Nanobody mutations against a CinA C-terminal domain-containing protein

The target is a CinA C-terminal domain-containing protein from Actinomycetota: MTALLAARVVKACIDTGVTLATAESLTAGLVAARIAEVPGCSAMLRGGVIAYATDVKAQVLGLNQISLEQVVSEEVASQLAQAATRVLGSDIGVGTTGVAGPDWLAGQPPGTVWIAVFDARSDVTLTTRLELKGDRAAIREGTVFASLELVLALLAKAGE

The starting nanobody, numbered sequentially along its chain: QVQLQESGGGLVQAGGSLKLSCTASGLTLSKYGVGWFRQIARKKREFVASIGMVAGITNYLDSVKGRFIISRDDAKNTLYLQMNSLKPEDTAVYYCAASNYPLDEETPDDEAYWGQGTQVTVSS

Predicted complex (target, then binder):
């Protein structure tokens, strides 16, 4: 259950005066939705963009078309996170892209996920690749958990 | 095939220390939520400690906080639990676990891979 982790993200953002936005593919808004379950999230949550289709990533978020040849990649996750800060006017952006399954995508098996978090104030990006198990719901939910953890790691690094 | 194998259990006097190890095959521990649980016979399995999936965020059962230290060696694909200042109430079978989710008190048995367990006995 992500409730405690989302509450920690909201508190950390509020305590440091930081805002957050998401640009989500496979999670289709679940990261933002889990943050929104926390009372007081309006103080830090700017919003999110669901950029599910590849062309929507380019058209709405301005992602580089060459990068979209490998839509499940570190580069695309990083560009999603950066675009979230730019489009939604946040300090921190979260990007998610990956294969929820059951079918493979771009030669990648279900559970292959890249997430990125970006701090526009310091130009710092953290990324990670996940190898999640289970069905489509489990893969999407595991991505939400990992995204929230990576945000906390980014915030801890900023406090150094 | 996923296998988790614990070791390092044994008999120790109260106040003593033990270090448990859990070696994994069939999965890369650094990409999972990992942790330790314990079970006294006929009771529900109890959460002890965890490390998060991506950020190394640790959590501890309140009664072991400050006495137990969870850690991970990614090069050896091994999870550890350093147990200090052991008390008779720490006597249990200790299990390592790995999951797509951060492990906690509410983790269902079917949402994690489990080891076979190692017995820790603390005599008074």
């Amino acid at each position: 259950m992500t409730a405690l982790l989302a509450a920690r993200v909201v508190k950390a953002c509020i305590d440091t005066g930081v805002t957050l936005a998401t640009a989500e593919s496979l999670t289709a808004g679940l990261v933002a939705a889990r943050i929104a379950e926390v009372p007081g999230c309006s103080a830090m949550l700017r919003g999110g963009v669901i950029a599910y289709a590849t062309d929507v990533k380019a058209q709405v978020l301005g992602l580089n078309q060459i990068s979209l040849e490998q839509v499940v990649s570190e580069e695309v996750a990083s560009q999603l996170a950066q675009a979230a800060t730019r489009v939604l006017g946040s300090d921190i952006g979260v990007g998610t892209t990956g294969v929820a399954g059951p079918d493979w995508l771009a030669g990648q098996p279900p559970g292959t996920v890249w997430i990125a978090v970006f701090d526009a104030r310091s130009d710092v990006t953290l990324t990670t690749r996940l190898e999640l198990k289970g069905d489509r719901a489990a893969i999407r939910e595991g991505t939400v958990f990992a995204s929230l953890e990576l945000v906390l790691a980014l915030l801890a690094k900023a406090g150094e | 095939q996923v296998q988790l194998q614990e070791s390092g259990g044994g008999l120790v006097q109260a106040g003593g220390s033990l270090k448990l190890s859990c070696t994994a095959s069939g999965l890369t521990l650094s990409k999972y939520g990992v942790g330790w649980f314990r079970q006294i016979a006929r009771k529900k399995r109890e959460f002890v400690a965890s490390i998060g999936m991506v950020a190394g965020i640790t959590n501890y059962l309140d009664s072991v906080k400050g006495r137990f230290i969870i850690s991970r060696d990614d090069a050896k694909n091994t999870l550890y639990l350093q147990m200090n200042s052991l008390k008779p109430e720490d006597t249990a079978v200790y299990y390592c676990a790995a999951s797509n989710y951060p492990l906690d008190e509410e983790t269902p048995d079917d949402e994690a891979y489990w080891g076979q367990g190692t017995q820790v006995t603390v005599s008074s």

All structures and effects described here are computed, and none was measured in an experiment.

Q: What happens when the nanobody takes two mutations, Lys31 to Arg in CDR1 and Tyr101 to Phe in CDR3?

A: The design is a poorer predicted binder. Originally, Lys31 lies against target Glu131, near the similarly charged Arg129, and Tyr101 rests on the target's helical Glu141, Gly142 and Phe145. The variant cannot be placed reliably on the target, and the effects of the two mutations cannot be separated. The starting nanobody remains the working design.

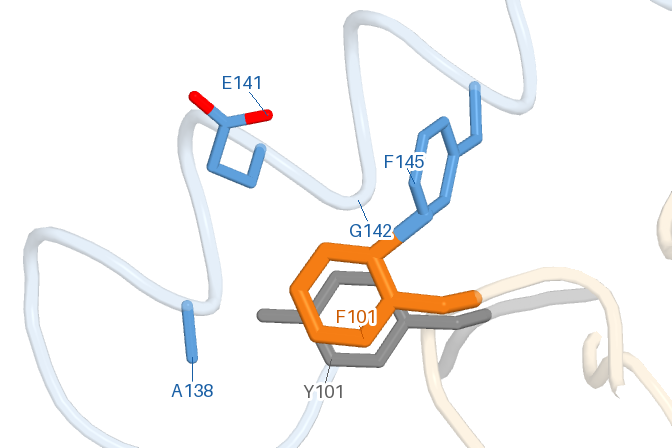
Tyr101 to Phe beside target Ala138, Glu141, Gly142 and Phe145, with the old side chain gray, the new one orange and target residues blue. Dashes in these pictures mark polar contacts in a single prediction; only those that persist from model to model count as bonds in the text.

Q: How does Gly52 to Gln in CDR2 fare together with Pro102 to Tyr in CDR3?

A: The pair is expected to hurt. Gly52 only grazes target Glu149, while Pro102 sits against target Phe145. Both replacements add bulk, and losing proline also frees the loop backbone. Either could disturb the fit, but with no dependable model of the complex, the cause stays open. Neither is kept.

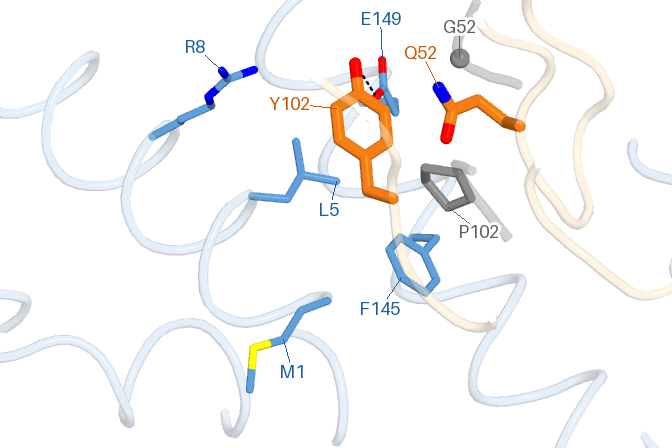
Pro102 to Tyr and Gly52 to Gln, with target Met1, Leu5, Arg8, Phe145 and Glu149.

Q: What does Tyr113 to Phe do in CDR3?

A: Predicted binding is essentially unchanged. Tyr113 just brushes target Lys133, whereas Phe lies against it, and nanobody Tyr32 gains a hydrogen bond to the backbone of target Glu131. These contacts bring no net benefit, and the hydroxyl at 113 appears dispensable. The working design keeps Tyr.

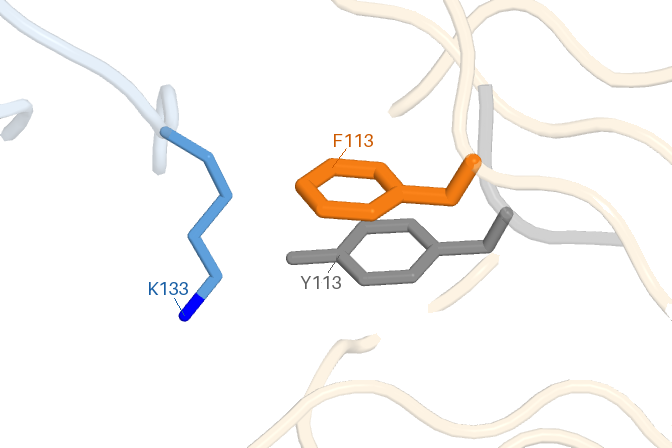
Tyr113 to Phe next to target Lys133.

Q: And Asn100 to Asp, also in CDR3?

A: This design comes out behind in the prediction and is dropped. Asn100 nestles against target Leu132 and Lys133 and hydrogen-bonds to the Lys133 backbone. With Asp, no trustworthy binding arrangement emerges. Asp has nearly the same shape but is charged and lacks the amide's hydrogen bond donor, which the target's backbone may need.

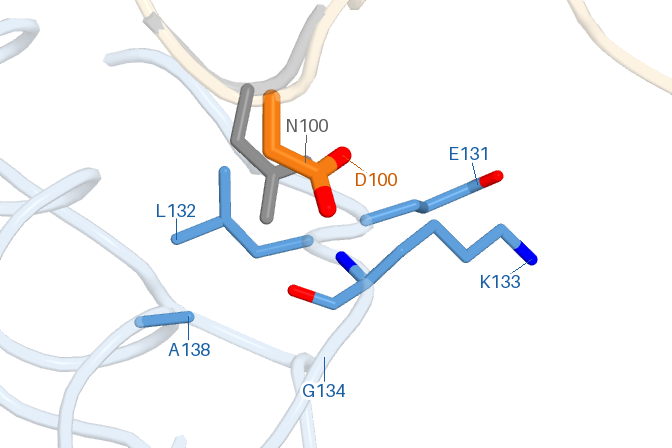
Asn100 to Asp, laid onto the earlier design's pose, with target Glu131, Leu132, Lys133 and Ala138.

Q: What is the effect of Val54 to His in CDR2?

A: The nanobody is predicted to bind more weakly, so Val stays. Val54 fits among target Thr128, Ala146, Glu149 and Leu150, and its backbone hydrogen-bonds to Glu149. The His variant has no well-defined position on the target. A larger, polar ring probably suits this partly nonpolar niche less than compact valine does.

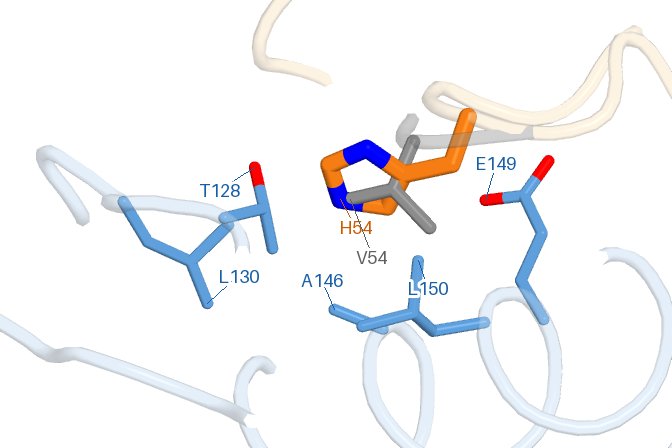
Val54 to His among target Thr128, Leu130, Ala146, Glu149 and Leu150.

Q: What about Lys31 to Arg by itself?

A: It gives a poorer predicted binder and is not kept. Lys31's contact with target Glu131 gives way to an uncertain complex. Arg keeps the charge, but its broad tip may fit badly beside target Arg129. This mutation could account for the first design's result, leaving the effect of Phe101 unknown.

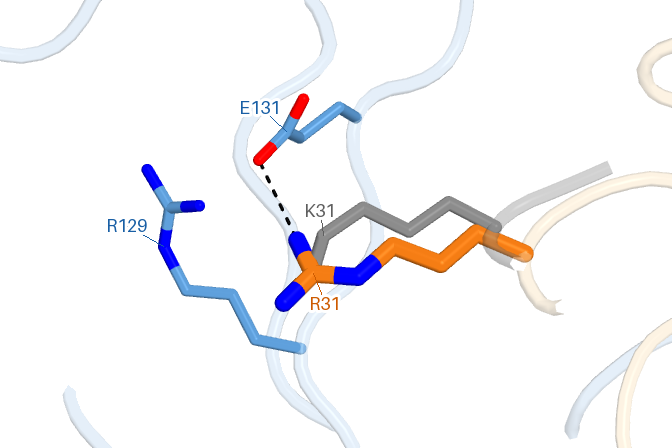
Lys31 to Arg beside target Arg129 and Glu131.

Q: How do Val54 to Phe and Ile57 to Arg behave together in CDR2?

A: They come out behind in the prediction, and both are discarded. Val54 occupies its niche by target Ala146 and Leu150, and Ile57 leans on target Glu149 and Leu152. Arg could in principle pair with Glu149, but the model settles on no convincing arrangement. Crowding by Phe would agree with the His result, though Arg57 may also contribute.

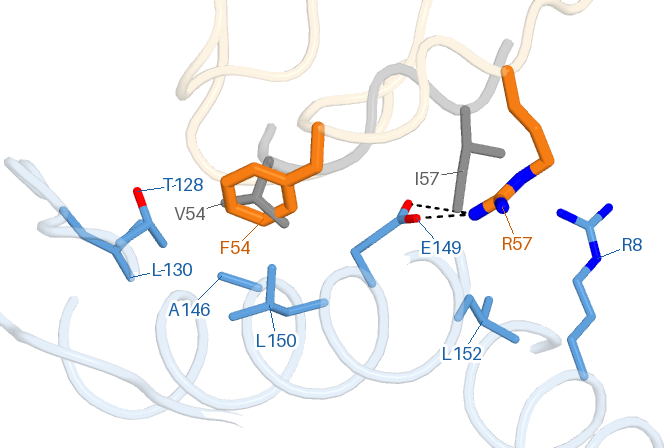
Val54 to Phe and Ile57 to Arg, with target Thr128, Ala146, Glu149, Leu150 and Leu152.

Q: What follows from Gly52 to Arg?

A: The mutation is expected to hurt, and Gly stays. Glycine makes only glancing contact with target Glu149, and the Arg variant cannot be docked with confidence. Although the charges are complementary, there may be too little room for a long side chain, which would also fit the earlier design containing Gln52.

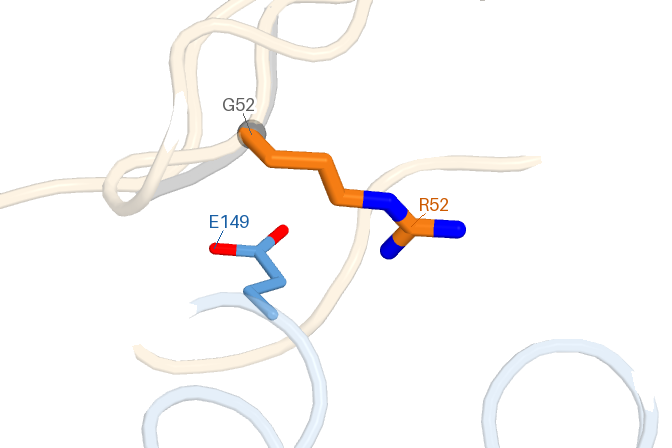
Gly52 to Arg, laid onto the earlier design's pose, near target Glu149.

Q: How does Tyr32 to Phe in CDR1 turn out?

A: It makes a better predicted binder and becomes the working design. Both rings lie against target Lys133, whose long hydrocarbon stem is a reasonable partner for an aromatic face. The hydroxyl is apparently unnecessary, but the unchanged contact does not explain why removing it helps.

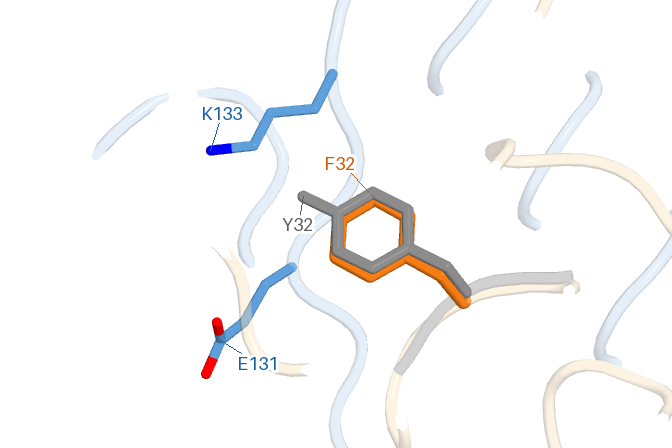
Tyr32 to Phe with target Glu131 and Lys133.

Q: With Phe32 in place, what does Tyr113 to Asn do?

A: The design is predicted to bind more weakly and is set aside. In the working design, Tyr113 rests against target Lys133, whereas Asn makes no lasting contact with the target. Since Phe was tolerated here earlier, the ring seems to be the useful part.

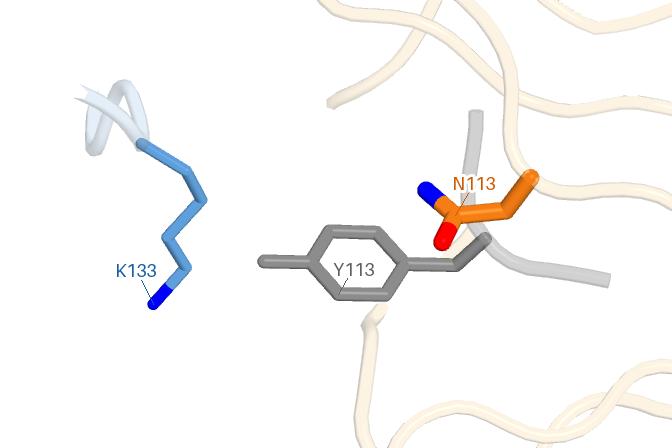
Tyr113 to Asn near target Lys133.

Q: How does Asn100 to Asp fare in the Phe32 background?

A: It falls far behind in the prediction, so Asn stays. Asn100 still touches target Leu132 and Lys133 and hydrogen-bonds to the latter's backbone, and Asp again leaves the complex poorly defined. The nearby positive lysine apparently cannot make up for losing the neutral amide.

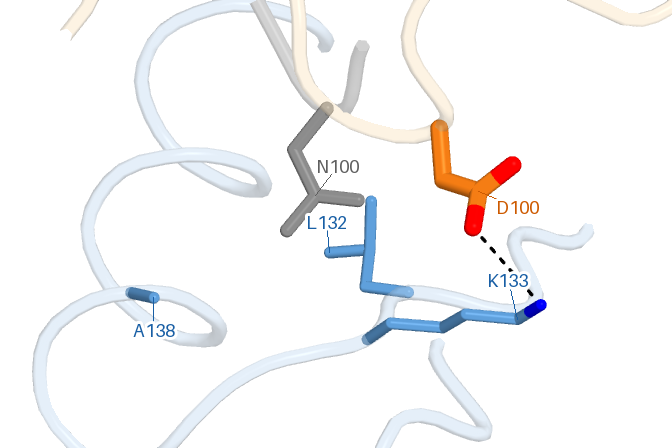
Asn100 to Asp beside target Leu132, Lys133 and Ala138.

Q: What comes of combining Lys31 to Ala with Val54 to Leu?

A: The result is a much poorer predicted binder, and neither mutation is kept. In the working design, Lys31 hydrogen-bonds to the backbone of target Arg129 and lies along Glu131, while Val54 fills its usual niche. The variant finds no reliable placement. Ala cannot make lysine's side-chain bond and Leu may crowd the niche, but their shares of the loss are unknown.

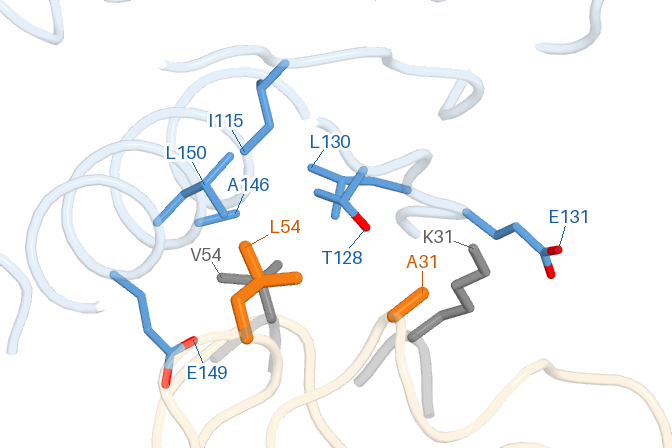
Val54 to Leu and Lys31 to Ala, with target Thr128, Leu130, Glu131, Ala146, Glu149 and Leu150.

Q: What about Asn100 to Glu?

A: It is expected to hurt badly and is dropped. Asn100's contacts with target Leu132 and Lys133 are replaced by no credible binding arrangement. Glu reaches farther than Asp yet also loses, suggesting that the trouble is a charged group unable to donate a hydrogen bond.

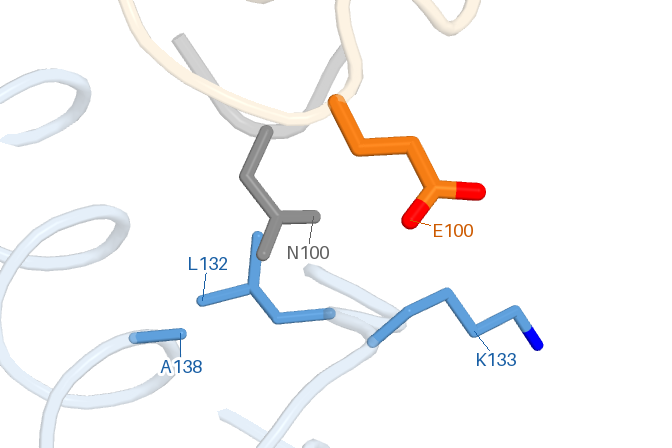
Asn100 to Glu beside target Leu132, Lys133 and Ala138.

Q: What does Gly52 to Ser do?

A: The nanobody is predicted to bind more tightly, and Ser52 joins the working design. Where glycine only skimmed target Glu149, serine hydrogen-bonds to it. Nanobody Ala55 also gains a backbone hydrogen bond to Glu149, and Met53 now touches target Leu132. A small hydroxyl group seems to satisfy the carboxylate without the crowding suspected for longer residues.

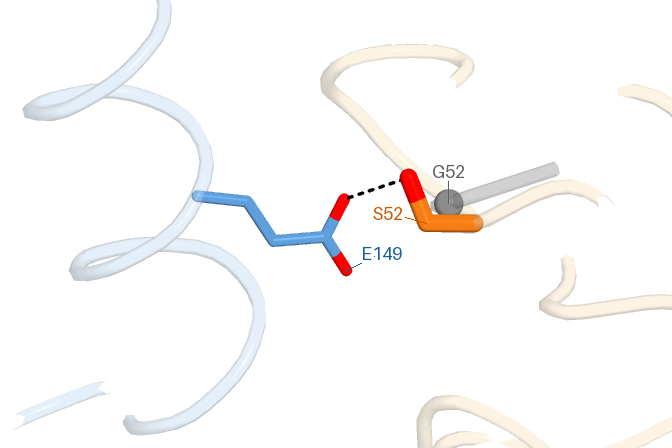
Gly52 to Ser next to target Glu149.

Q: How does Tyr101 to Leu compare with the working design?

A: It comes out ahead in the prediction and is carried forward. Tyr101 covers target Glu141, Gly142 and Phe145, and Leu keeps Glu141 and Phe145 while giving up Gly142. An aromatic ring is therefore not required. The smaller nonpolar side chain may sit more comfortably against the helix, though the contacts alone do not establish why.

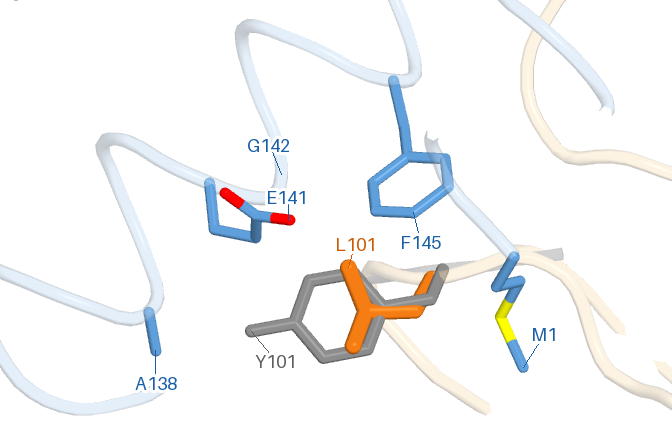
Tyr101 to Leu with target Met1, Ala138, Glu141, Gly142 and Phe145.

Q: What happens with Val34 to Thr in CDR1 plus Gly56 to Asn in CDR2?

A: The pair is expected to help, and both enter the working design. Position 34 has no steady contact with the target before or after, and position 56 only grazes target Glu149 either way. Elsewhere, the backbone of nanobody Gly26 gains a hydrogen bond to target Lys133, Asn100 gains one to the backbone of target Ala138, and Pro102 loses contact with target Met1. The benefit may come indirectly through loop shape, and neither mutation can be credited alone.

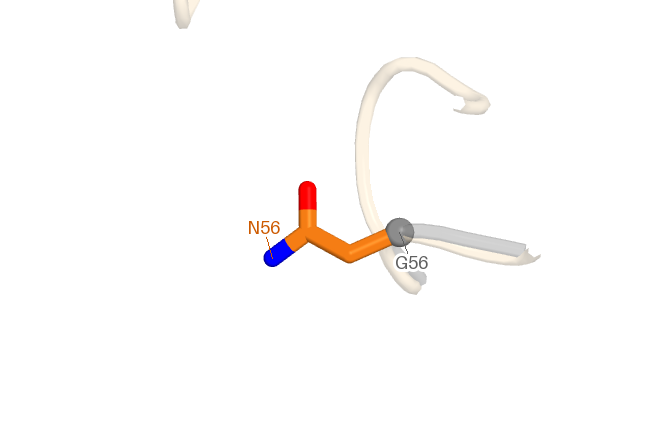
Gly56 to Asn, with no target residue close enough to be drawn.

Q: What is the effect of Lys31 to Ser?

A: The design is predicted to bind much more weakly, so Lys stays. Lys31 hydrogen-bonds to the backbone of target Arg129, whereas Ser bonds to the Glu131 backbone and touches Leu130 and Glu131. Nanobody Thr28 gains a hydrogen bond to Glu131 and Phe32 meets target Leu132, but Met53 loses its packing against target Leu132 and Ala146. The shorter residue may draw CDR1 inward at the expense of CDR2, so new contacts need not mean a better fit.

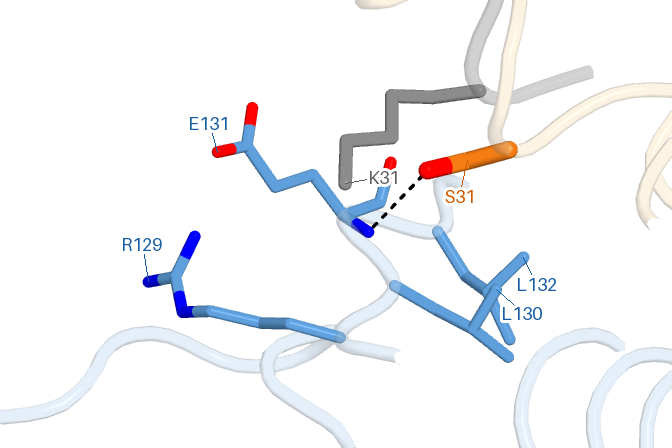
Lys31 to Ser beside target Arg129, Leu130, Glu131 and Leu132.

Q: And Ser52 to Asp?

A: This is a far poorer predicted binder, and Ser stays. Serine's hydrogen bond to target Glu149 gives way to one negative charge pressed against another. Nanobody Met53 and Ala55 lose their backbone hydrogen bonds to Glu149, and Met53 loses contact with target Leu132. Repulsion probably unsettles the whole CDR2 grip.

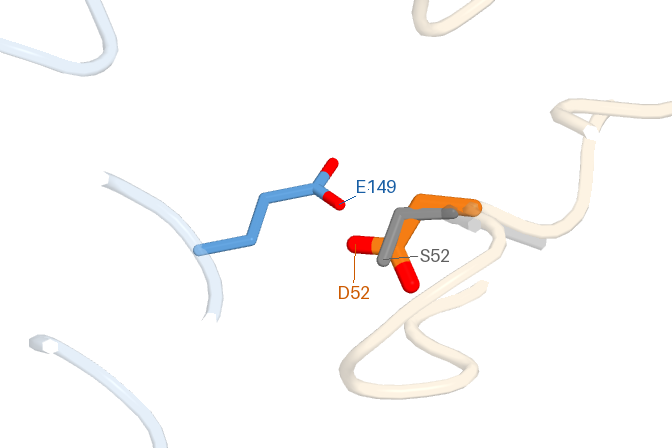
Ser52 to Asp next to target Glu149.

Q: Which design is best overall?

A: It is the one carrying Tyr32 to Phe, Val34 to Thr, Gly52 to Ser, Gly56 to Asn and Tyr101 to Leu. It is a far better predicted binder than the starting nanobody, and its interface is modelled with confidence.

Its sequence is: QVQLQESGGGLVQAGGSLKLSCTASGLTLSKFGTGWFRQIARKKREFVASISMVANITNYLDSVKGRFIISRDDAKNTLYLQMNSLKPEDTAVYYCAASNLPLDEETPDDEAYWGQGTQVTVSS

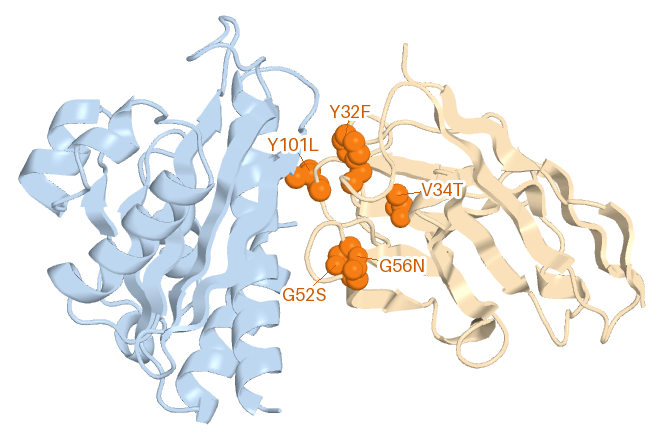
The final complex, with the target pale blue, the nanobody pale orange and side chains that differ from the start as orange spheres.

Q: What does this target want from a binder?

A: The predictions favor surrounding target Glu149 with hydrogen bond donors from CDR2: a small, neutral Ser52 and the backbone of Met53, Val54 and Ala55. Compact Val54 suits the niche by target Thr128, Ala146 and Leu150, and Met53 adds nonpolar contact with target Leu132 and Ala146.

Along the target's stretch from Arg129 to Lys133, they favor the long, slender Lys31, the neutral amide of Asn100, and aromatic rings at 32 and 113 against Lys133, with Phe preferred at 32. On the helix, Leu101 and Pro102 provide nonpolar cover for target Phe145. Thr34 and Asn56 are supported only as a pair.

The predictions disfavor acidic residues at nanobody positions 52 and 100, Arg at 52, Arg or Ser at 31, and Asn at 113. Larger residues at 54 also look unpromising, although only His was tested alone.